A tyrosine sits on a loop of pyroglutamyl-peptidase I from Jonquetella, offering a binder both an aromatic ring and a hydroxyl group. Nearby, strands carry hydrophobic side chains and other loops carry charged ones. Here a 64-residue minibinder is mutated against this site, each variant built on the best design so far. All structures and effects come from computation, not from experiment.

Target: MRVLLTGFEPFDGGTVNPSWEVASALARSRGGEVSALRLPVSFARSLGVLYAELERLRPQAVISFGLASSRSVLTPERVALNLDEARIPDNDGSQPSDIPVVPGAPAAYFGTLSALLWARALEKEGVPAQVSYSAGTYVCNHVFFGLLHWQASRGGVGGFCHLPPFETVSFERQTAALDAFLGDVLAQKFKI

Starting binder: GIFDFDGEGIDDEFLDEILQLIVNDPDIDREIIREILEFLENQDDDEYAEDIKAIIKILKRMLR

The predicted pose of the binder on its target:
Amino acid sequence: MRVLLTGFEPFDGGTVNPSWEVASALARSRGGEVSALRLPVSFARSLGVLYAELERLRPQAVISFGLASSRSVLTPERVALNLDEARIPDNDGSQPSDIPVVPGAPAAYFGTLSALLWARALEKEGVPAQVSYSAGTYVCNHVFFGLLHWQASRGGVGGFCHLPPFETVSFERQTAALDAFLGDVLAQKFKI
Amino acid sequence: GIFDFDGEGIDDEFLDEILQLIVNDPDIDREIIREILEFLENQDDDEYAEDIKAIIKILKRMLR
Repeated sequence: MRVLLTGFEPFDGGTVNPSWEVASALARSRGGEVSALRLPVSFARSLGVLYAELERLRPQAVISFGLASSRSVLTPERVALNLDEARIPDNDGSQPSDIPVVPGAPAAYFGTLSALLWARALEKEGVPAQVSYSAGTYVCNHVFFGLLHWQASRGGVGGFCHLPPFETVSFERQTAALDAFLGDVLAQKFKI
Repeated sequence: GIFDFDGEGIDDEFLDEILQLIVNDPDIDREIIREILEFLENQDDDEYAEDIKAIIKILKRMLR
């Protein structure tokens, strides 16, 4: 099974993005058909980068990560909304307000990797986790919506998990728990 | 109303129900959408404020 992991470049004055550190570490550890893609924090460029890799690789599963600096738990996301509404500029200086991610597309998509089963799997590995019903309306949601929209006509499964800072849940603990979930995806043990 | 609101405030279960309507029923009765909008626009909720704003915007687009 080909699995694509995604994480983001640093943003908002940061020098490290936990999402990229986790994604790249998991792909390096697993090897084989697991690869990682680093996405720009850019409303204008992120989906172009993602779609190029989706067309090239045609993965059966995509697992995306993003930093939620204000959260204290890992949060598998239930839904992506067709809305860009940014409280801060992205890394290119863009700050959309009340703009659809994809004009003419549906209002929302549910993730197709079960957020509930994901949160349960993470808790079993001893990390704090809960389902989130809002991925926000920044670049993370933009990517999550665009992914699910692409998959709606081209197949595959996709999910998004927001990650707390490493000072809250260490890199080692987050990576170990997410590796267990990745193992379940590779074994096709997940239901939607 | 057509859609019953039987609790005070907003919680995860209420948000999930609204999101299921948005995702699963693109032809939802416009009167149900208006009833939900009226309820949400009268909420003073700090915890879910950004979620409520986003959902209001999506529901208004569905009415266009």

At the start, the binder's first helix lies against the target's Tyr133, Val79 and Phe110, and its third helix reaches Ser134, Leu83, Glu85 and Asp98. Mutations always refer to the binder.

Does p.Arg61His do anything to binding at all?

Prediction: Not really, it's about neutral. In the third helix, Arg61 forms a salt bridge with the target's Asp98, hydrogen-bonds to its backbone and touches Pro100. Histidine gives up the salt bridge and Pro100 but still hydrogen-bonds to Asp98, which may be enough to compensate. The starting design stays.

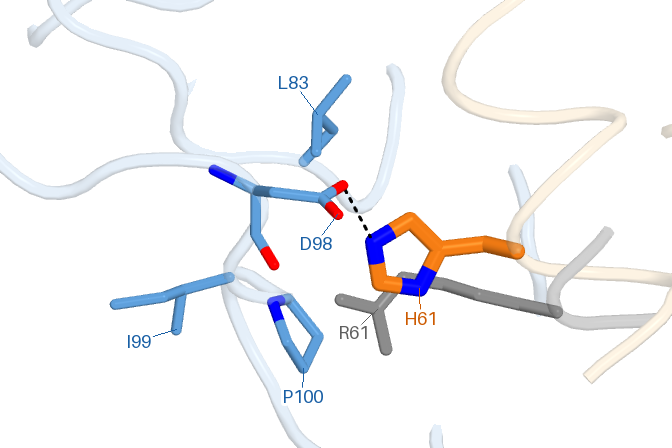
The p.Arg61His site near Asp98 and Pro100, with the old side chain in gray, the new one in orange and target residues in blue. Only one of the repeated predictions is pictured each time, with dashes for its possible hydrogen bonds; a bond that most other predictions lack is treated as absent in the text.

Is p.Leu19Ile an improvement on the best design so far?

Prediction: No, a step backward. From the first helix, Leu19 spans the target's Val79, Phe110 and Tyr133. Isoleucine is just as greasy but branches closer to the backbone, and it misses Tyr133. Shape seems to matter here, and leucine stays.

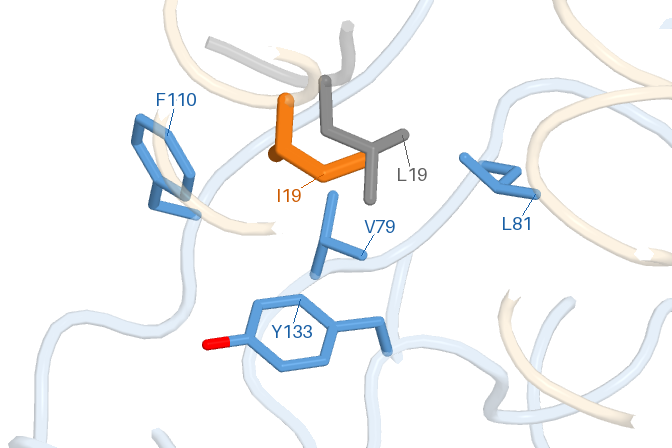
The p.Leu19Ile site with target residues Val79, Phe110 and Tyr133.

Does pairing p.Lys57Tyr with p.Met62Val improve binding, or is it a liability?

Prediction: It's a large liability. In the third helix, tyrosine keeps Lys57's contact with the target's Leu83 but trades a salt bridge to Glu85 for a hydrogen bond to Asp98. The shorter valine loses Met62's hold on the target's Ala107, and the binder's Asp51 and Arg61 also shed contacts. Either mutation could be responsible, and neither is kept.

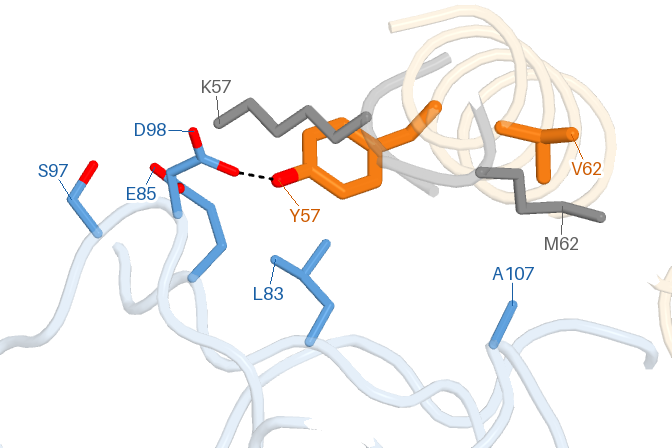
The p.Lys57Tyr and p.Met62Val sites with target residues Leu83, Glu85, Asp98 and Ala107.

In what direction, if any, does p.Asp12Tyr move binding?

Prediction: Downward. Asp12, in the first helix, rests against the target's Tyr133, and so does the tyrosine replacing it. The larger ring finds no new partner, but the contacts don't explain the decline. Aspartate stays.

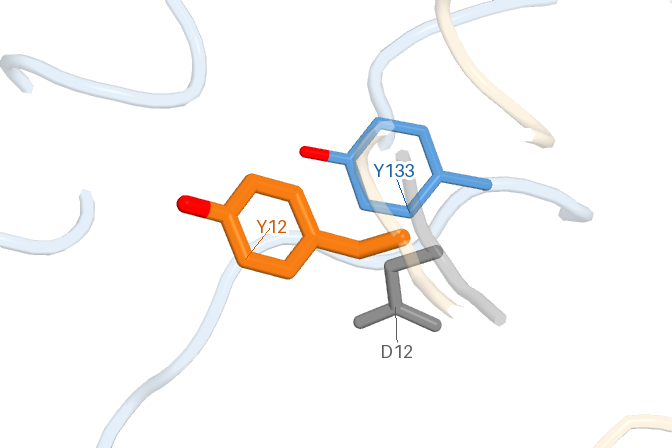
The p.Asp12Tyr site beside the target's Tyr133.

Does binding survive p.Asp12Pro intact?

Prediction: Yes, essentially intact. Proline also leans on the target's Tyr133, which suggests that this position can do without a negative charge and suits a compact side chain. With no clear gain, the starting design remains.

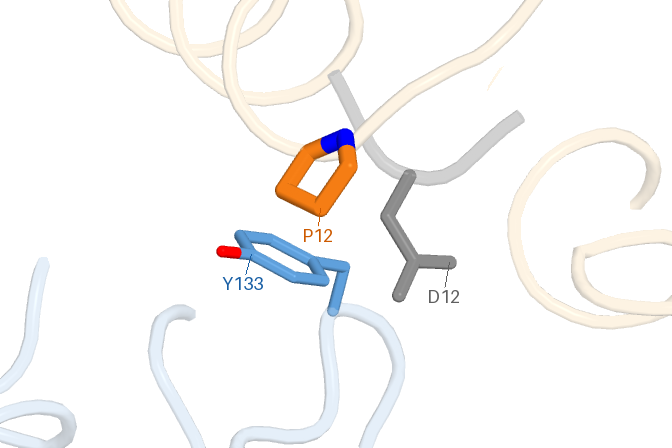
The p.Asp12Pro site beside the target's Tyr133.

Is the variant with p.Ala54Ser and p.Ile58Leu the better binder?

Prediction: Yes, it comes out ahead. In the third helix, Ala54 only grazes the target's Leu81, Leu83 and Thr137, whereas serine's hydroxyl hydrogen-bonds to Ser134. One turn along, leucine keeps isoleucine's contact with the target's Ala107 and swaps polar Asn82 for hydrophobic Leu81. Both changes make chemical sense, though their contributions can't be separated. Both are carried forward.

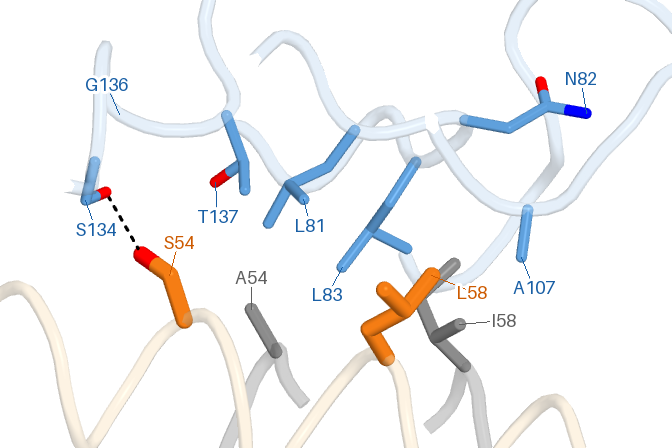
The p.Ala54Ser and p.Ile58Leu sites with target residues Leu81, Asn82, Ala107 and Ser134.

Do p.Ile22Met and p.Lys53Leu together do anything to binding?

Prediction: Yes, they weaken it greatly. Ile22, in the first helix, now just brushes the target's Ala107 and Ala108, and methionine makes no lasting contact. Position 53, in the third helix, stays clear of the target as either residue. Yet the binder's Ser54 loses its hydrogen bond, Asp51 its packing against Ser134 and Lys57 its packing against Glu85. The helices may have shifted, and the pair is dropped.

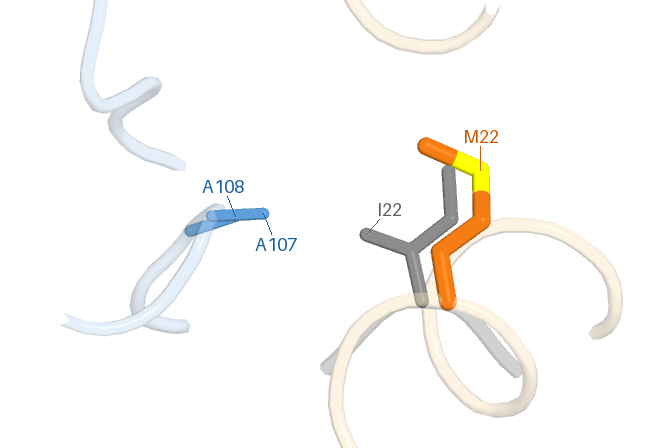
The p.Ile22Met site with target residues Ala107 and Ala108.

Does p.Leu19His improve on the best design so far?

Prediction: No, it's a step back. Like isoleucine, histidine keeps the target's Val79 and Phe110 but loses Tyr133, and it brings a polar ring into a hydrophobic patch. The binder's Asp51 also lets go of Tyr133, and new contacts elsewhere evidently don't make up the difference. Leu19 stays.

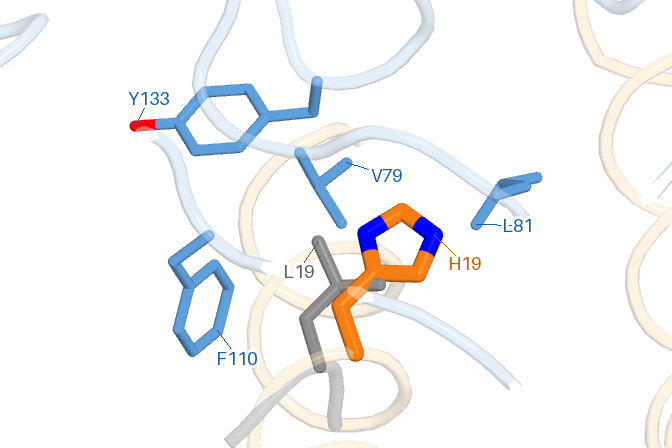
The p.Leu19His site with target residues Val79, Phe110 and Tyr133.

Is p.Asp16Trp a help to binding, or a liability?

Prediction: A serious liability. Asp16, in the first helix, forms a salt bridge with the target's Arg78. Tryptophan lies against Arg78, Phe110 and Tyr133 but cannot pair with the charge, and the binder's Leu15, Leu19 and Asp51 each lose a contact with Tyr133. The bulky ring probably crowds out useful neighbors, so it is not kept.

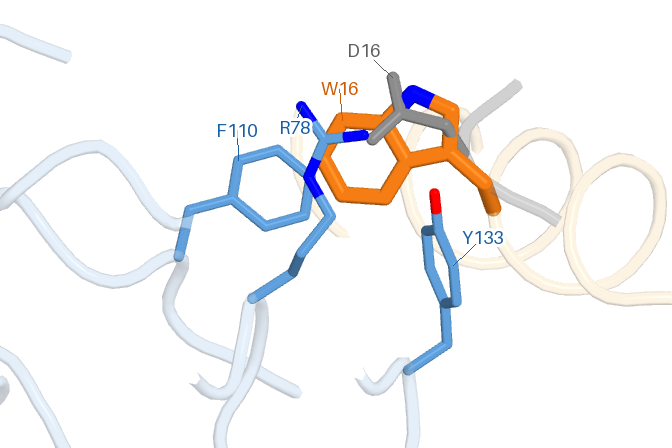
The p.Asp16Trp site with target residues Arg78, Phe110 and Tyr133.

Which way, if any, do p.Asp12Tyr and p.Arg61Asp together move binding?

Prediction: Sharply downward, with no reliable placement of the binder and so no new contacts to read. Aspartate at 61 would put a negative charge where arginine paired with the target's Asp98, making repulsion plausible. But tyrosine at 12 was already unfavorable alone, so the blame can't be assigned to position 61 only. Both are discarded.

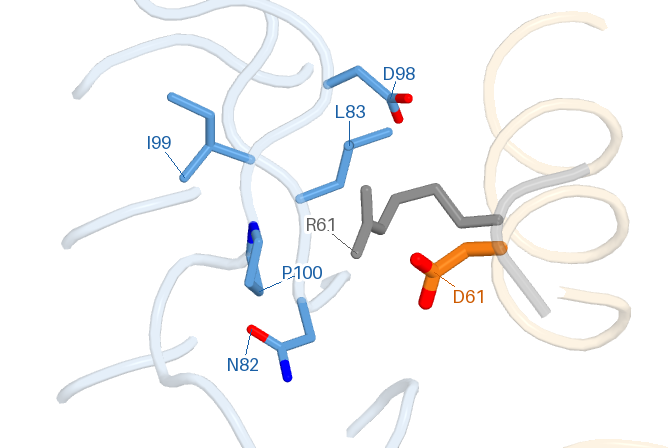
The p.Arg61Asp site with target residues Leu83, Asp98 and Pro100.

Does binding survive p.Arg61His in the design carrying Ser54 and Leu58?

Prediction: Yes, and it improves. Histidine again gives up the salt bridge and Pro100 while hydrogen-bonding to the target's Asp98, but this time it also nestles against Leu83. The binder's Arg64 gains contact with Asp98, while Leu58 leaves Ala107. A mutation that was neutral earlier may benefit from how the altered third helix sits. His61 is carried forward.

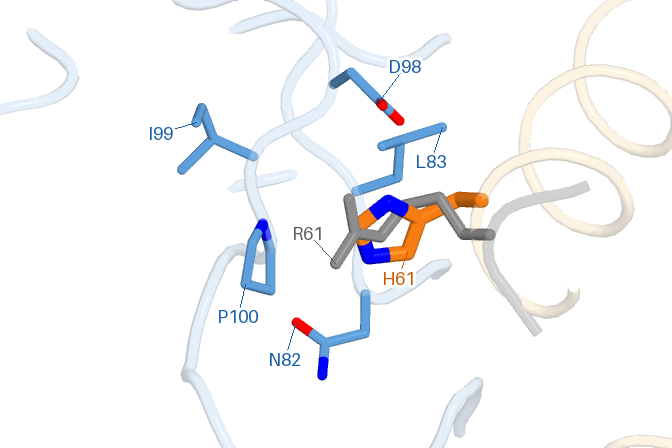
The p.Arg61His site with target residues Leu83, Asp98 and Pro100.

Is the p.Asp51Gly variant the better binder?

Prediction: No, it's worse. From the third helix, Asp51 lies against the target's Tyr133 and Ser134 and hydrogen-bonds to the backbone of both. Glycine hardly reaches them, and it also tends to loosen helices. The binder's Asp12 and Asp16 pick up hydrogen bonds to Tyr133, apparently too little to compensate. Asp51 stays.

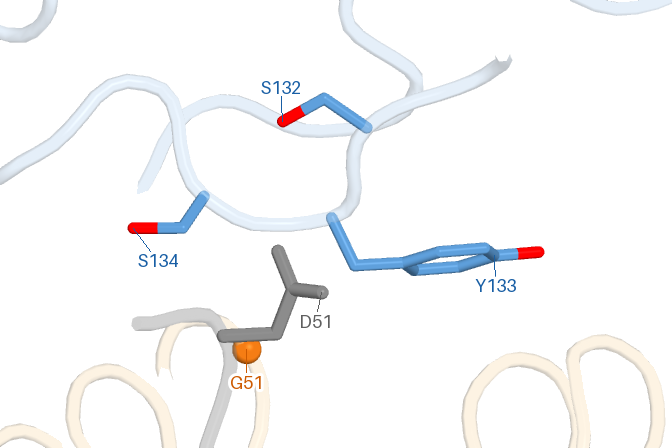
The p.Asp51Gly site with target residues Tyr133 and Ser134.

Does combining p.Asp12Pro with p.Asp16Glu change binding at all?

Prediction: Not appreciably. Proline again touches the target's Tyr133, as the binder's Tyr48 now does, and glutamate preserves the salt bridge to Arg78. Set beside the tryptophan result, this suggests that charge matters more at 16 than exact length. The best design so far is unchanged.

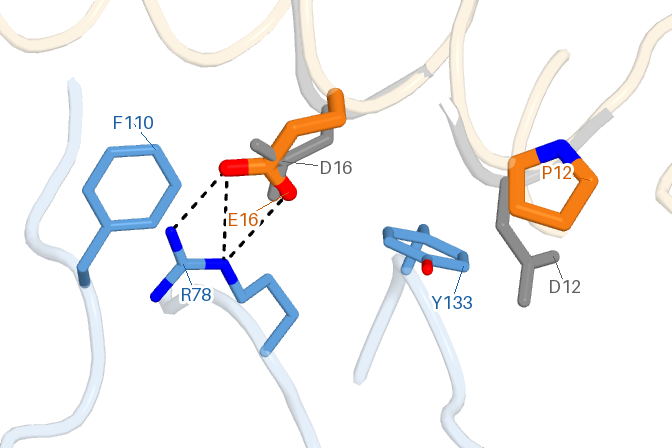
The p.Asp12Pro and p.Asp16Glu sites with target residues Arg78 and Tyr133.

Is p.Leu15Met an advance on the best design so far?

Prediction: No, the two are roughly equal. At this first-helix position, leucine and methionine both give the target's Tyr133 a hydrophobic surface to rest on. The binder's Asp12 and Tyr48 add contacts to that tyrosine without a clear benefit, and Leu15 stays.

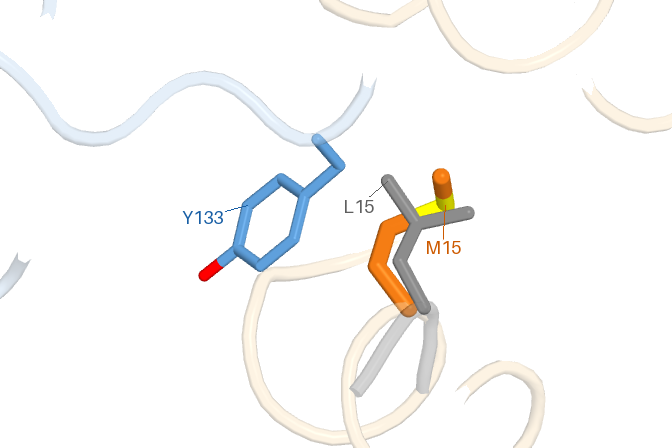
The p.Leu15Met site beside the target's Tyr133.

Does p.Ile22Glu improve binding, or work against it?

Prediction: It works heavily against it, and the binder can no longer be placed with confidence. Ile22 only skims the target's Ala107 and Ala108, so lost contact alone explains little. A charge may be unwelcome beside these nonpolar residues, or isoleucine may support the binder's own fold. Ile22 stays.

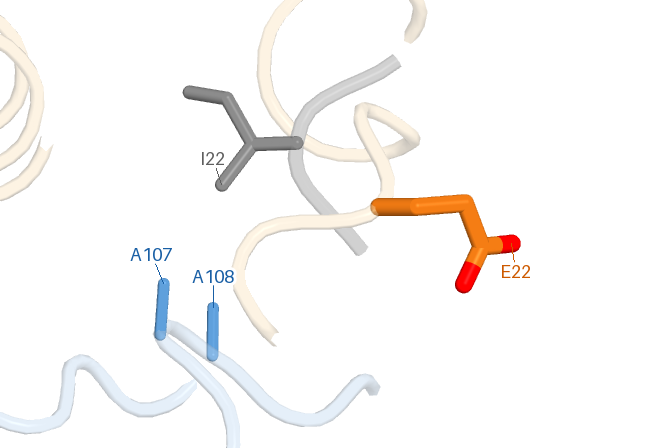
The p.Ile22Glu variant laid onto the earlier design's pose, with target residues Ala107 and Ala108.

The best design overall carries p.Ala54Ser, p.Ile58Leu and p.Arg61His. It is predicted to bind far better than the start, with a confidently modelled interface.

Final binder: GIFDFDGEGIDDEFLDEILQLIVNDPDIDREIIREILEFLENQDDDEYAEDIKSIIKLLKHMLR

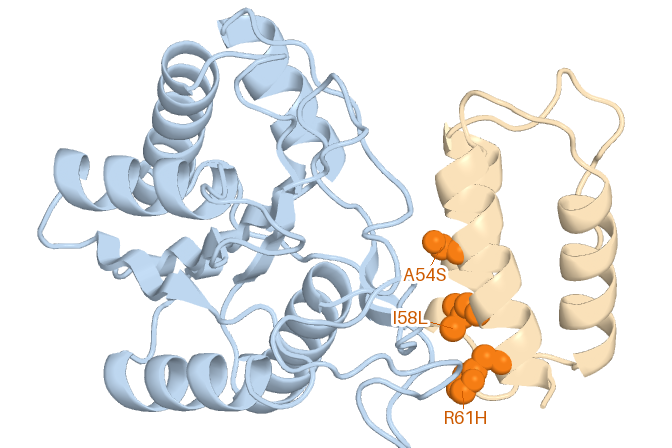
The final complex, with the target in pale blue, the binder in pale orange and side chains that differ from the start as orange spheres.

So what does this target want? On the binder's first helix, the predictions favor leucine at 19, spanning the target's Val79, Phe110 and Tyr133, and an acid at 16 facing Arg78. Position 12 tolerates aspartate or proline, position 15 takes leucine or methionine, and 22 is best left as isoleucine.

On the third helix, they favor Asp51 against the backbone of the target's Tyr133 and Ser134, along with the pairing of Ser54, bonded to Ser134, and Leu58, against Leu81. With those in place, histidine at 61 bridges the target's Leu83 and Asp98. Lys57 and Met62, changed only together, are worth keeping beside the target's Glu85 and Ala107.

The predictions argue against large aromatics at 12 or 16, isoleucine or histidine at 19, glycine at 51, and acids at 22 or, less certainly, 61.